Client: The target is a DUF29 domain-containing protein from Morganellaceae: MSNASKMYHHIKEHIESVRKVSRTGFVENGVTDMVINRACLILSLEYLLSDYRQKHSTVFNALNGKDALIHLVINKYNWLISDVRKMSLNDLLLAITDELSFTKLPDECKNFLSSIHYDKYHNCFEDFPDEEWDTSISQLYL

The starting nanobody, numbered sequentially rather than by an antibody scheme: QVQLQESGGGLVQAGGSLRLSCAASGSSISNDDVGWYRQAPGKQREFVAISDGVTAKYAGSVKGRFTISRDNAKNTVYLQMNSLEPEDTAVYYCNVFNVDNSYWGQGTQVTVSA

A model of the two together, with the target as the first chain:
Amino acid sequence: MSNASKMYHHIKEHIESVRKVSRTGFVENGVTDMVINRACLILSLEYLLSDYRQKHSTVFNALNGKDALIHLVINKYNWLISDVRKMSLNDLLLAITDELSFTKLPDECKNFLSSIHYDKYHNCFEDFPDEEWDTSISQLYL
Amino acid sequence: QVQLQESGGGLVQAGGSLRLSCAASGSSISNDDVGWYRQAPGKQREFVAISDGVTAKYAGSVKGRFTISRDNAKNTVYLQMNSLEPEDTAVYYCNVFNVDNSYWGQGTQVTVSA
Repeated sequence: MSNASKMYHHIKEHIESVRKVSRTGFVENGVTDMVINRACLILSLEYLLSDYRQKHSTVFNALNGKDALIHLVINKYNWLISDVRKMSLNDLLLAITDELSFTKLPDECKNFLSSIHYDKYHNCFEDFPDEEWDTSISQLYL
Repeated sequence: QVQLQESGGGLVQAGGSLRLSCAASGSSISNDDVGWYRQAPGKQREFVAISDGVTAKYAGSVKGRFTISRDNAKNTVYLQMNSLEPEDTAVYYCNVFNVDNSYWGQGTQVTVSA
């Protein structure tokens, strides 16, 4: 399977671990859809930030982890860094909703998302715990 | 439906080696990806290794010491664990997955004494 598929599986497993979703036995269908939606969001975000780092990082600042997202928001809106650093992950993702549109995503990500029919999964978790986004996962695949 | 059964766990002294096996039944796993995860008491489940049969990826804490492999003729996944440390003590779970499905074994205990 592709790197996108392996990373998606790893991200999905991590979400299930954080949310304490049973990996053996019964899982509610609504929870399954929300996990898939969240995994697709994090996958898309990691591909977006990987491209962003390639264009904007320097030998002095690799824009590791969440710093790439913070820098993207500052660069897009010219808001104060101190204000952006206080924003929740949900608010940061809201601010970049247009950057996560399907047509803007890298081809490898788009091809994978299409292959699983990602657009069928509309149910979303209302909260976004910081630990659900493990930024070290993408380092294995991107 | 794929059913997975891990074996090969046990008690070993630090610096020792173990080889875990994960036998699959029900369907061939030759076209699936495989992985190993572990969970120590009171901790979250932790990624160990993943492979598509051509390449493999490892957690930083086990890289260079652990090797994931498979034997498609035996429908079996392996984890070779060398240079074991007490911190490797956990229940180890085999995972087989594709785009549509993810299957897990029941786990096998590995205990590494100082």

Consultant: All structures and binding changes here are computed, not measured in a lab.

Client: Say what Asp100→Glu does to the interaction. This CDR3 residue has no steady target contact.

Consultant: Nothing notable; the predicted interaction holds. The longer glutamate finds no lasting partner either, so the starting nanobody remains the working design.

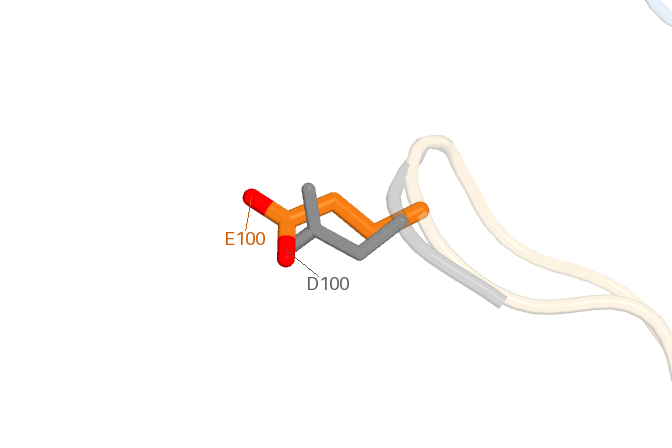
Asp100→Glu, with no target residue near enough to draw; close-ups show old side chains in gray, new in orange and target residues in blue. These views use one predicted model apiece and draw its polar contacts as dashes; only those that persist from model to model count as bonds in the text.

Client: What do Asp52→Glu, Lys57→Gly and Ser102→Asn do to affinity? In CDR2, Asp52 forms a salt bridge with target Lys6, and Lys57 lies against target Leu140, hydrogen-bonding to its backbone. CDR3's Ser102 grazes target His9.

Consultant: They sharply reduce predicted affinity, leaving no reliable pose. Disturbing both CDR2 contacts may be responsible, but the swaps can't be separated.

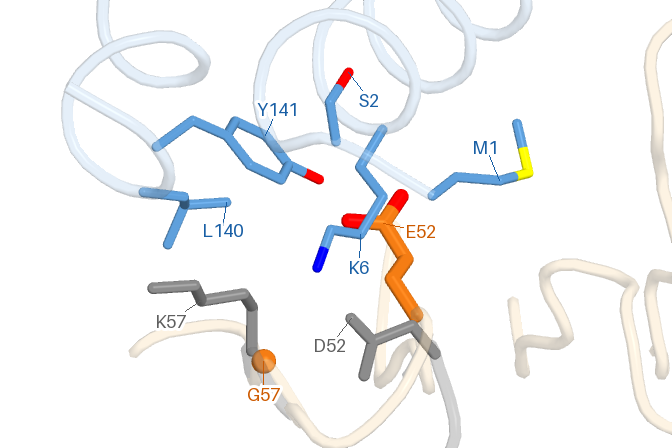
Asp52→Glu and Lys57→Gly overlaid on the earlier pose, near target Lys6, Leu140 and Tyr141.

Client: With Phe97→Met, would binding suffer? This CDR3 ring rests against target Met1 and His9.

Consultant: Yes, predicted binding suffers badly, and the pose becomes uncertain. Flexible methionine probably can't replace a flat ring against histidine.

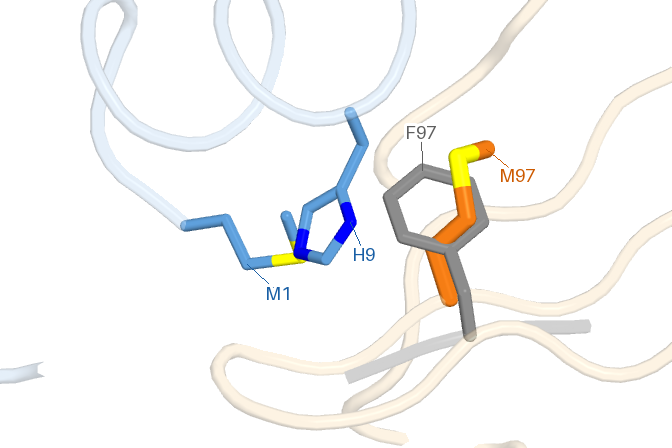
Phe97→Met beside target Met1 and His9.

Client: Do Asp33→Phe, Asp52→Trp and Lys57→Arg strengthen binding? CDR1's Asp33 touches target Met1; the others hold target Lys6 and Leu140.

Consultant: No, modelled binding weakens greatly, with no trustworthy pose. Tryptophan can't make the salt bridge, though any of these swaps could contribute.

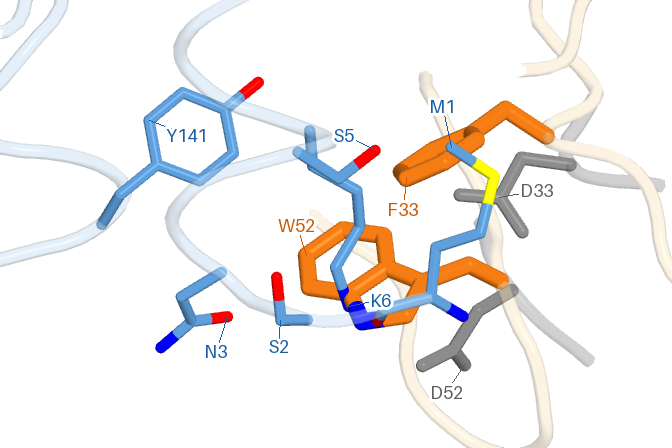
Asp33→Phe and Asp52→Trp overlaid on the earlier pose, near target Met1, Ser5 and Lys6.

Client: Does Thr55→Tyr cost us anything? This CDR2 threonine just brushes target Lys6.

Consultant: Yes, much of the predicted binding goes, along with any dependable pose. A large ring may fit poorly beside that lysine.

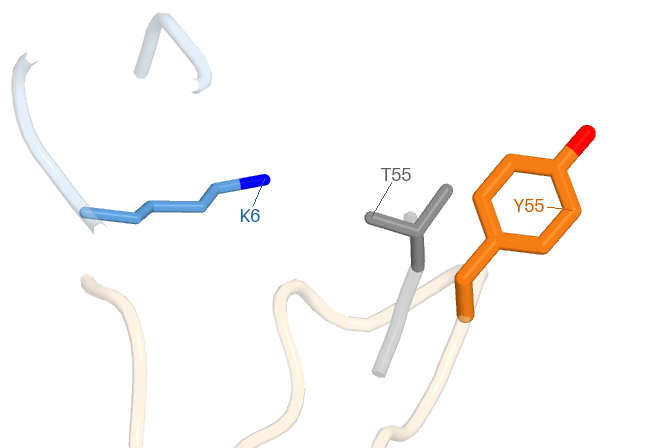
Thr55→Tyr beside target Lys6.

Client: Say what Asp52→Pro does on its own, replacing the acid paired with target Lys6.

Consultant: It greatly loosens the modelled interaction, and no clear pose emerges. Proline removes the charge and constrains the backbone; either could matter.

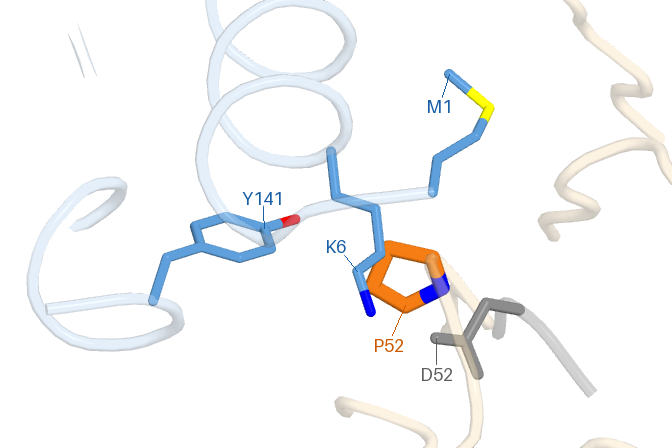
Asp52→Pro overlaid on the earlier pose, near target Met1, Lys6 and Tyr141.

Client: What do Tyr58→Arg, Phe97→Lys and Ser102→Phe do to affinity? CDR2's Tyr58 skims target Leu140, while Phe97 leans on target Met1 and His9, and Ser102 grazes that histidine.

Consultant: Predicted affinity falls steeply, with no convincing pose. Losing the ring at 97 is a plausible cause, but this step doesn't isolate it.

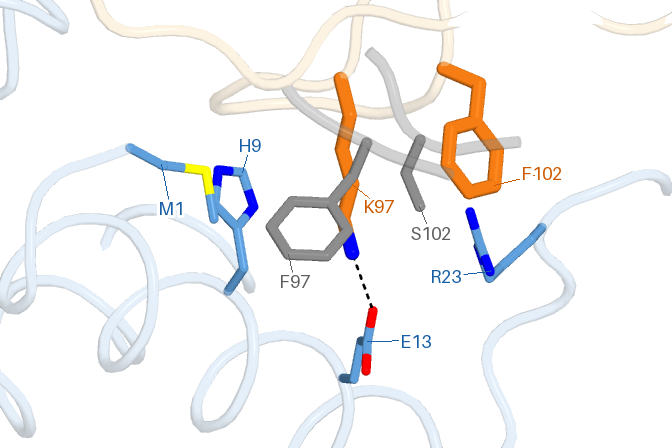
Phe97→Lys and Ser102→Phe near target Met1, His9, Glu13 and Arg23.

Client: With Asn95→Tyr, would binding suffer? This CDR3 asparagine hydrogen-bonds to target His9.

Consultant: Yes, heavily, in the prediction, and the pose is unresolved. Tyrosine may be too bulky there. The working design is still the starting one.

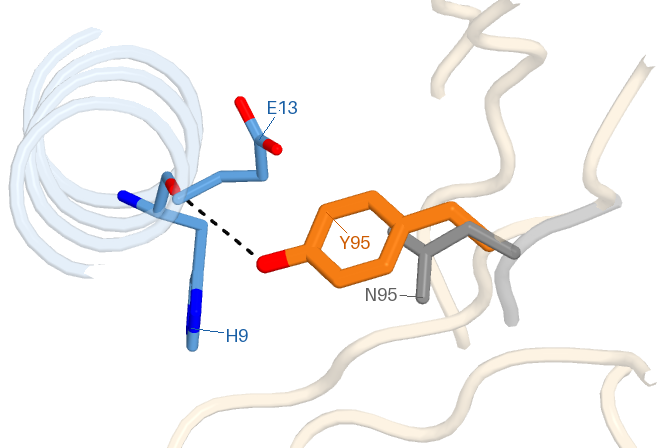
Asn95→Tyr near target His9 and Glu13.

Client: Does Gly53→Asp strengthen binding? This CDR2 glycine has no lasting target contact.

Consultant: Yes, stronger binding is predicted, and Asp53 joins the working design. It has no steady partner either, so contacts don't explain the gain.

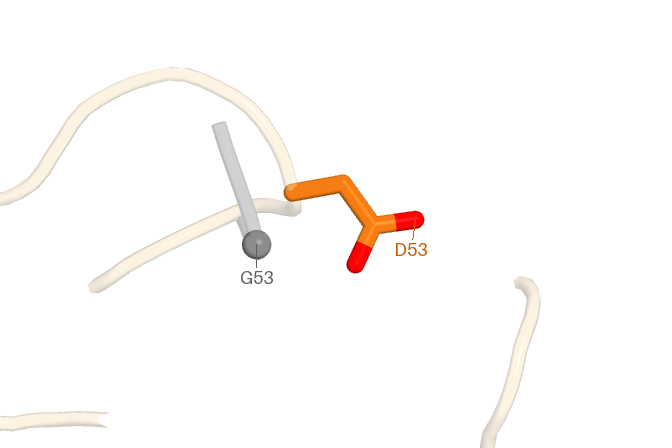
Gly53→Asp, with no target residue near enough to draw.

Client: Does Tyr58→Asp cost us anything? The tyrosine only skims target Leu140.

Consultant: Yes, a great deal of predicted binding, so we keep tyrosine. Aspartate skims Leu140 too, and the binder's Lys57 now meets target Tyr141. Neither explains the loss.

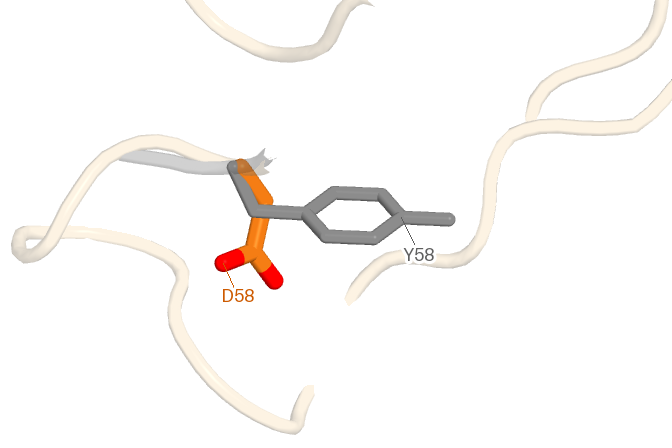
Tyr58→Asp, with no target residue near enough to draw.

Client: Say what Thr55→Ser, Phe97→Tyr and Asp100→Glu do together. In the working design, Thr55 hydrogen-bonds to target Lys6, Phe97 rests on target Met1 and His9, and Asp100 has no steady partner.

Consultant: They tighten the predicted interaction, and all are carried forward. The pose shifts. Ser55 keeps the Lys6 bond, and Tyr97 stays on His9 but leaves Met1. Glu100 nestles against target Ile36 and Tyr121, hydrogen-bonding to that tyrosine and, through backbone, to target Lys12. The binder's Asp33 trades Met1 for hydrogen bonds to target Ser5 and His9, while Asn95 loses its His9 bond.

Glutamate's reach may help in this pose, but it made no notable difference alone earlier, so the credit goes to the combination.

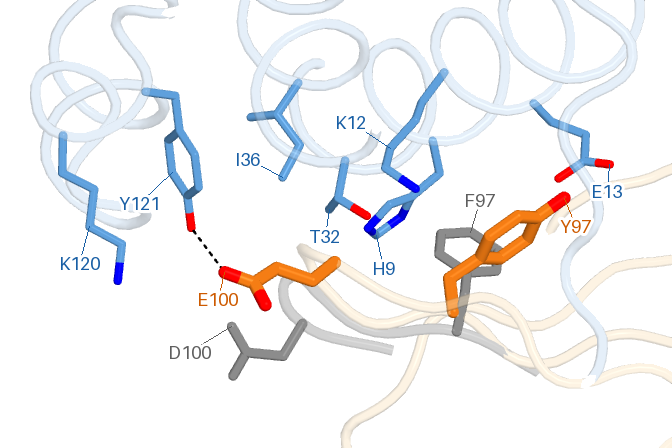
Asp100→Glu and Phe97→Tyr near target His9, Lys12, Ile36 and Tyr121, with the old binder overlaid on the new pose.

Client: What does Tyr58→Arg alone do to affinity? Again, the tyrosine only brushes target Leu140.

Consultant: It reduces predicted affinity, so tyrosine stays. Arginine makes the same faint contact. Since both charges fare worse here, the ring may support the nanobody's own structure.

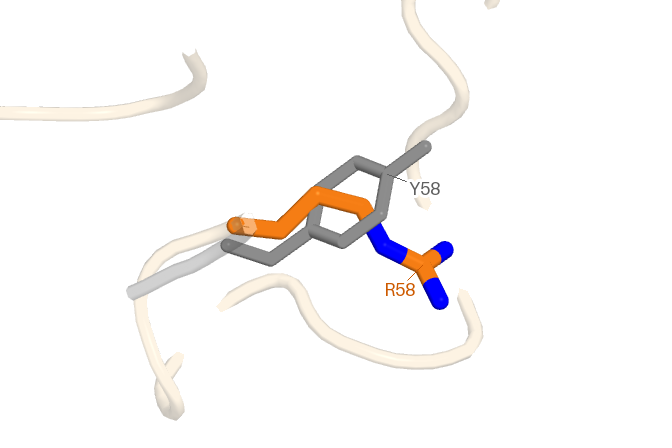
Tyr58→Arg, with no target residue near enough to draw.

Client: With Lys57→Val, would binding suffer? The lysine now lies against target Leu140 and Tyr141, hydrogen-bonding to Leu140's backbone.

Consultant: No, binding is predicted to improve, and Val57 enters the working design. The hydrogen bond goes, but valine still touches both residues. A compact, nonpolar side chain probably suits this hydrophobic patch better than a long, charged one.

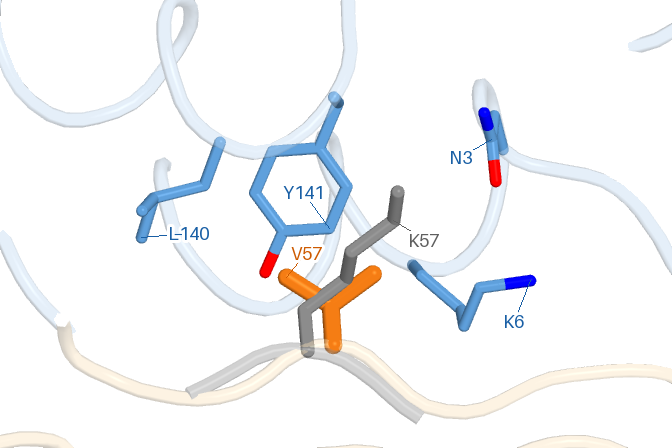
Lys57→Val near target Lys6, Leu140 and Tyr141.

Client: Do Asp32→Leu, Asp33→Phe and Ser55→Tyr strengthen binding? CDR1's Asp32 has no steady partner. Asp33 hydrogen-bonds to target Ser5 and touches target His9; Ser55 hydrogen-bonds to target Lys6.

Consultant: No, modelled binding weakens, and we keep none. Leu32 finds no partner, Phe33 lies against target Ser5, Lys6 and His9, and Tyr55 only grazes target Ser2, Asn3 and Lys6. The binder's Val57 gains contact with Lys6, while Asp52 loses its close fit there. Trading hydrogen bonds for bulk probably hurts, though no single swap can be blamed.

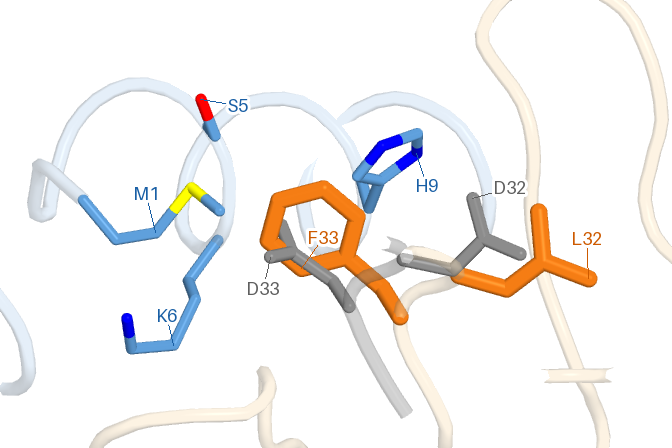
Asp33→Phe and Asp32→Leu near target Met1, Ser5, Lys6 and His9.

Client: Do Asn31→Tyr, Asp32→Tyr and Ser51→Thr cost us anything? CDR1's Asn31 brushes target Met1, Asp32 has no steady contact, and CDR2's Ser51 grazes target Lys6.

Consultant: No cost; predicted binding holds, and the working design stays unchanged. Neither tyrosine engages the target, Thr51 still grazes Lys6, and the binder's Ser55 gains a backbone hydrogen bond with that lysine. These positions seem peripheral.

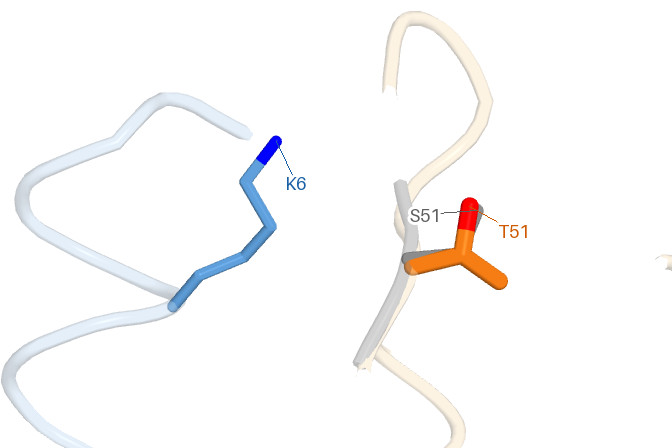
Ser51→Thr beside target Lys6.

Client: Say what Tyr97→Arg does, replacing the ring against target His9.

Consultant: It greatly loosens the predicted interaction, so tyrosine stays. Arginine touches target His9 and Glu13 and forms a salt bridge with Glu16, but sits near the target's positive Lys12. The binder's Val57 also meets target Lys6. Repulsion may contribute, but uncharged methionine fared badly here too, so the missing ring is the likelier common cause.

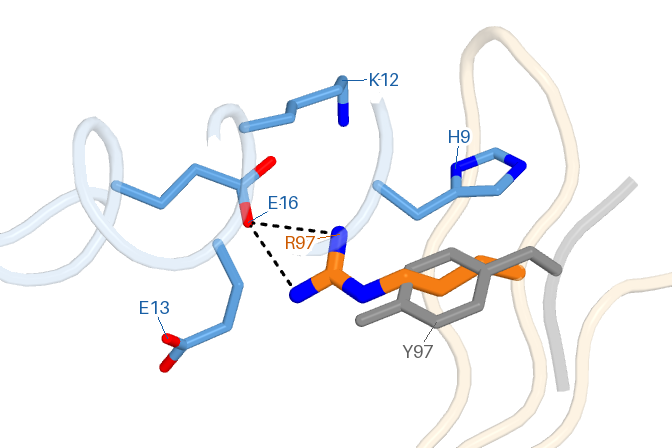
Tyr97→Arg among target His9, Lys12, Glu13 and Glu16.

Client: Which design is best overall?

Consultant: The one with Gly53→Asp, Thr55→Ser, Lys57→Val, Phe97→Tyr and Asp100→Glu, predicted with a confident interface to bind far better than the start: QVQLQESGGGLVQAGGSLRLSCAASGSSISNDDVGWYRQAPGKQREFVAISDDVSAVYAGSVKGRFTISRDNAKNTVYLQMNSLEPEDTAVYYCNVYNVENSYWGQGTQVTVSA

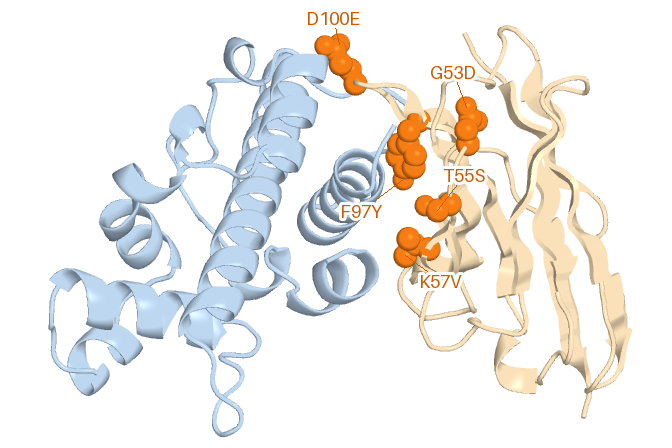
The final complex, with target in pale blue, binder in pale orange and side chains changed from the start as orange spheres.

Client: What does this target want from a binder?

Consultant: The predictions favor an aromatic ring at binder position 97 against target His9, and small polar partners along the same helix: Asp52 and Ser55 for Lys6, Asp33 for Ser5. They favor nonpolar Val57 against target Leu140 and Tyr141 and, in the shifted pose, Glu100 reaching target Tyr121. Asp53 and Tyr58 are preferred for reasons the contacts don't reveal.

Unchanged binder residues complete the modelled interface. Tyr37, Arg45, Ser102 and Trp104 surround target Glu13, with Arg45 supplying a salt bridge. Phe47 covers target His10 and Leu140, Ile50 meets Lys6 and Tyr141, and Val99 touches Ile116.

The predictions argue against replacing Asp52, putting tyrosine at 55 or 95, placing a charge at 58, or giving up the ring at 97, even for a new salt bridge.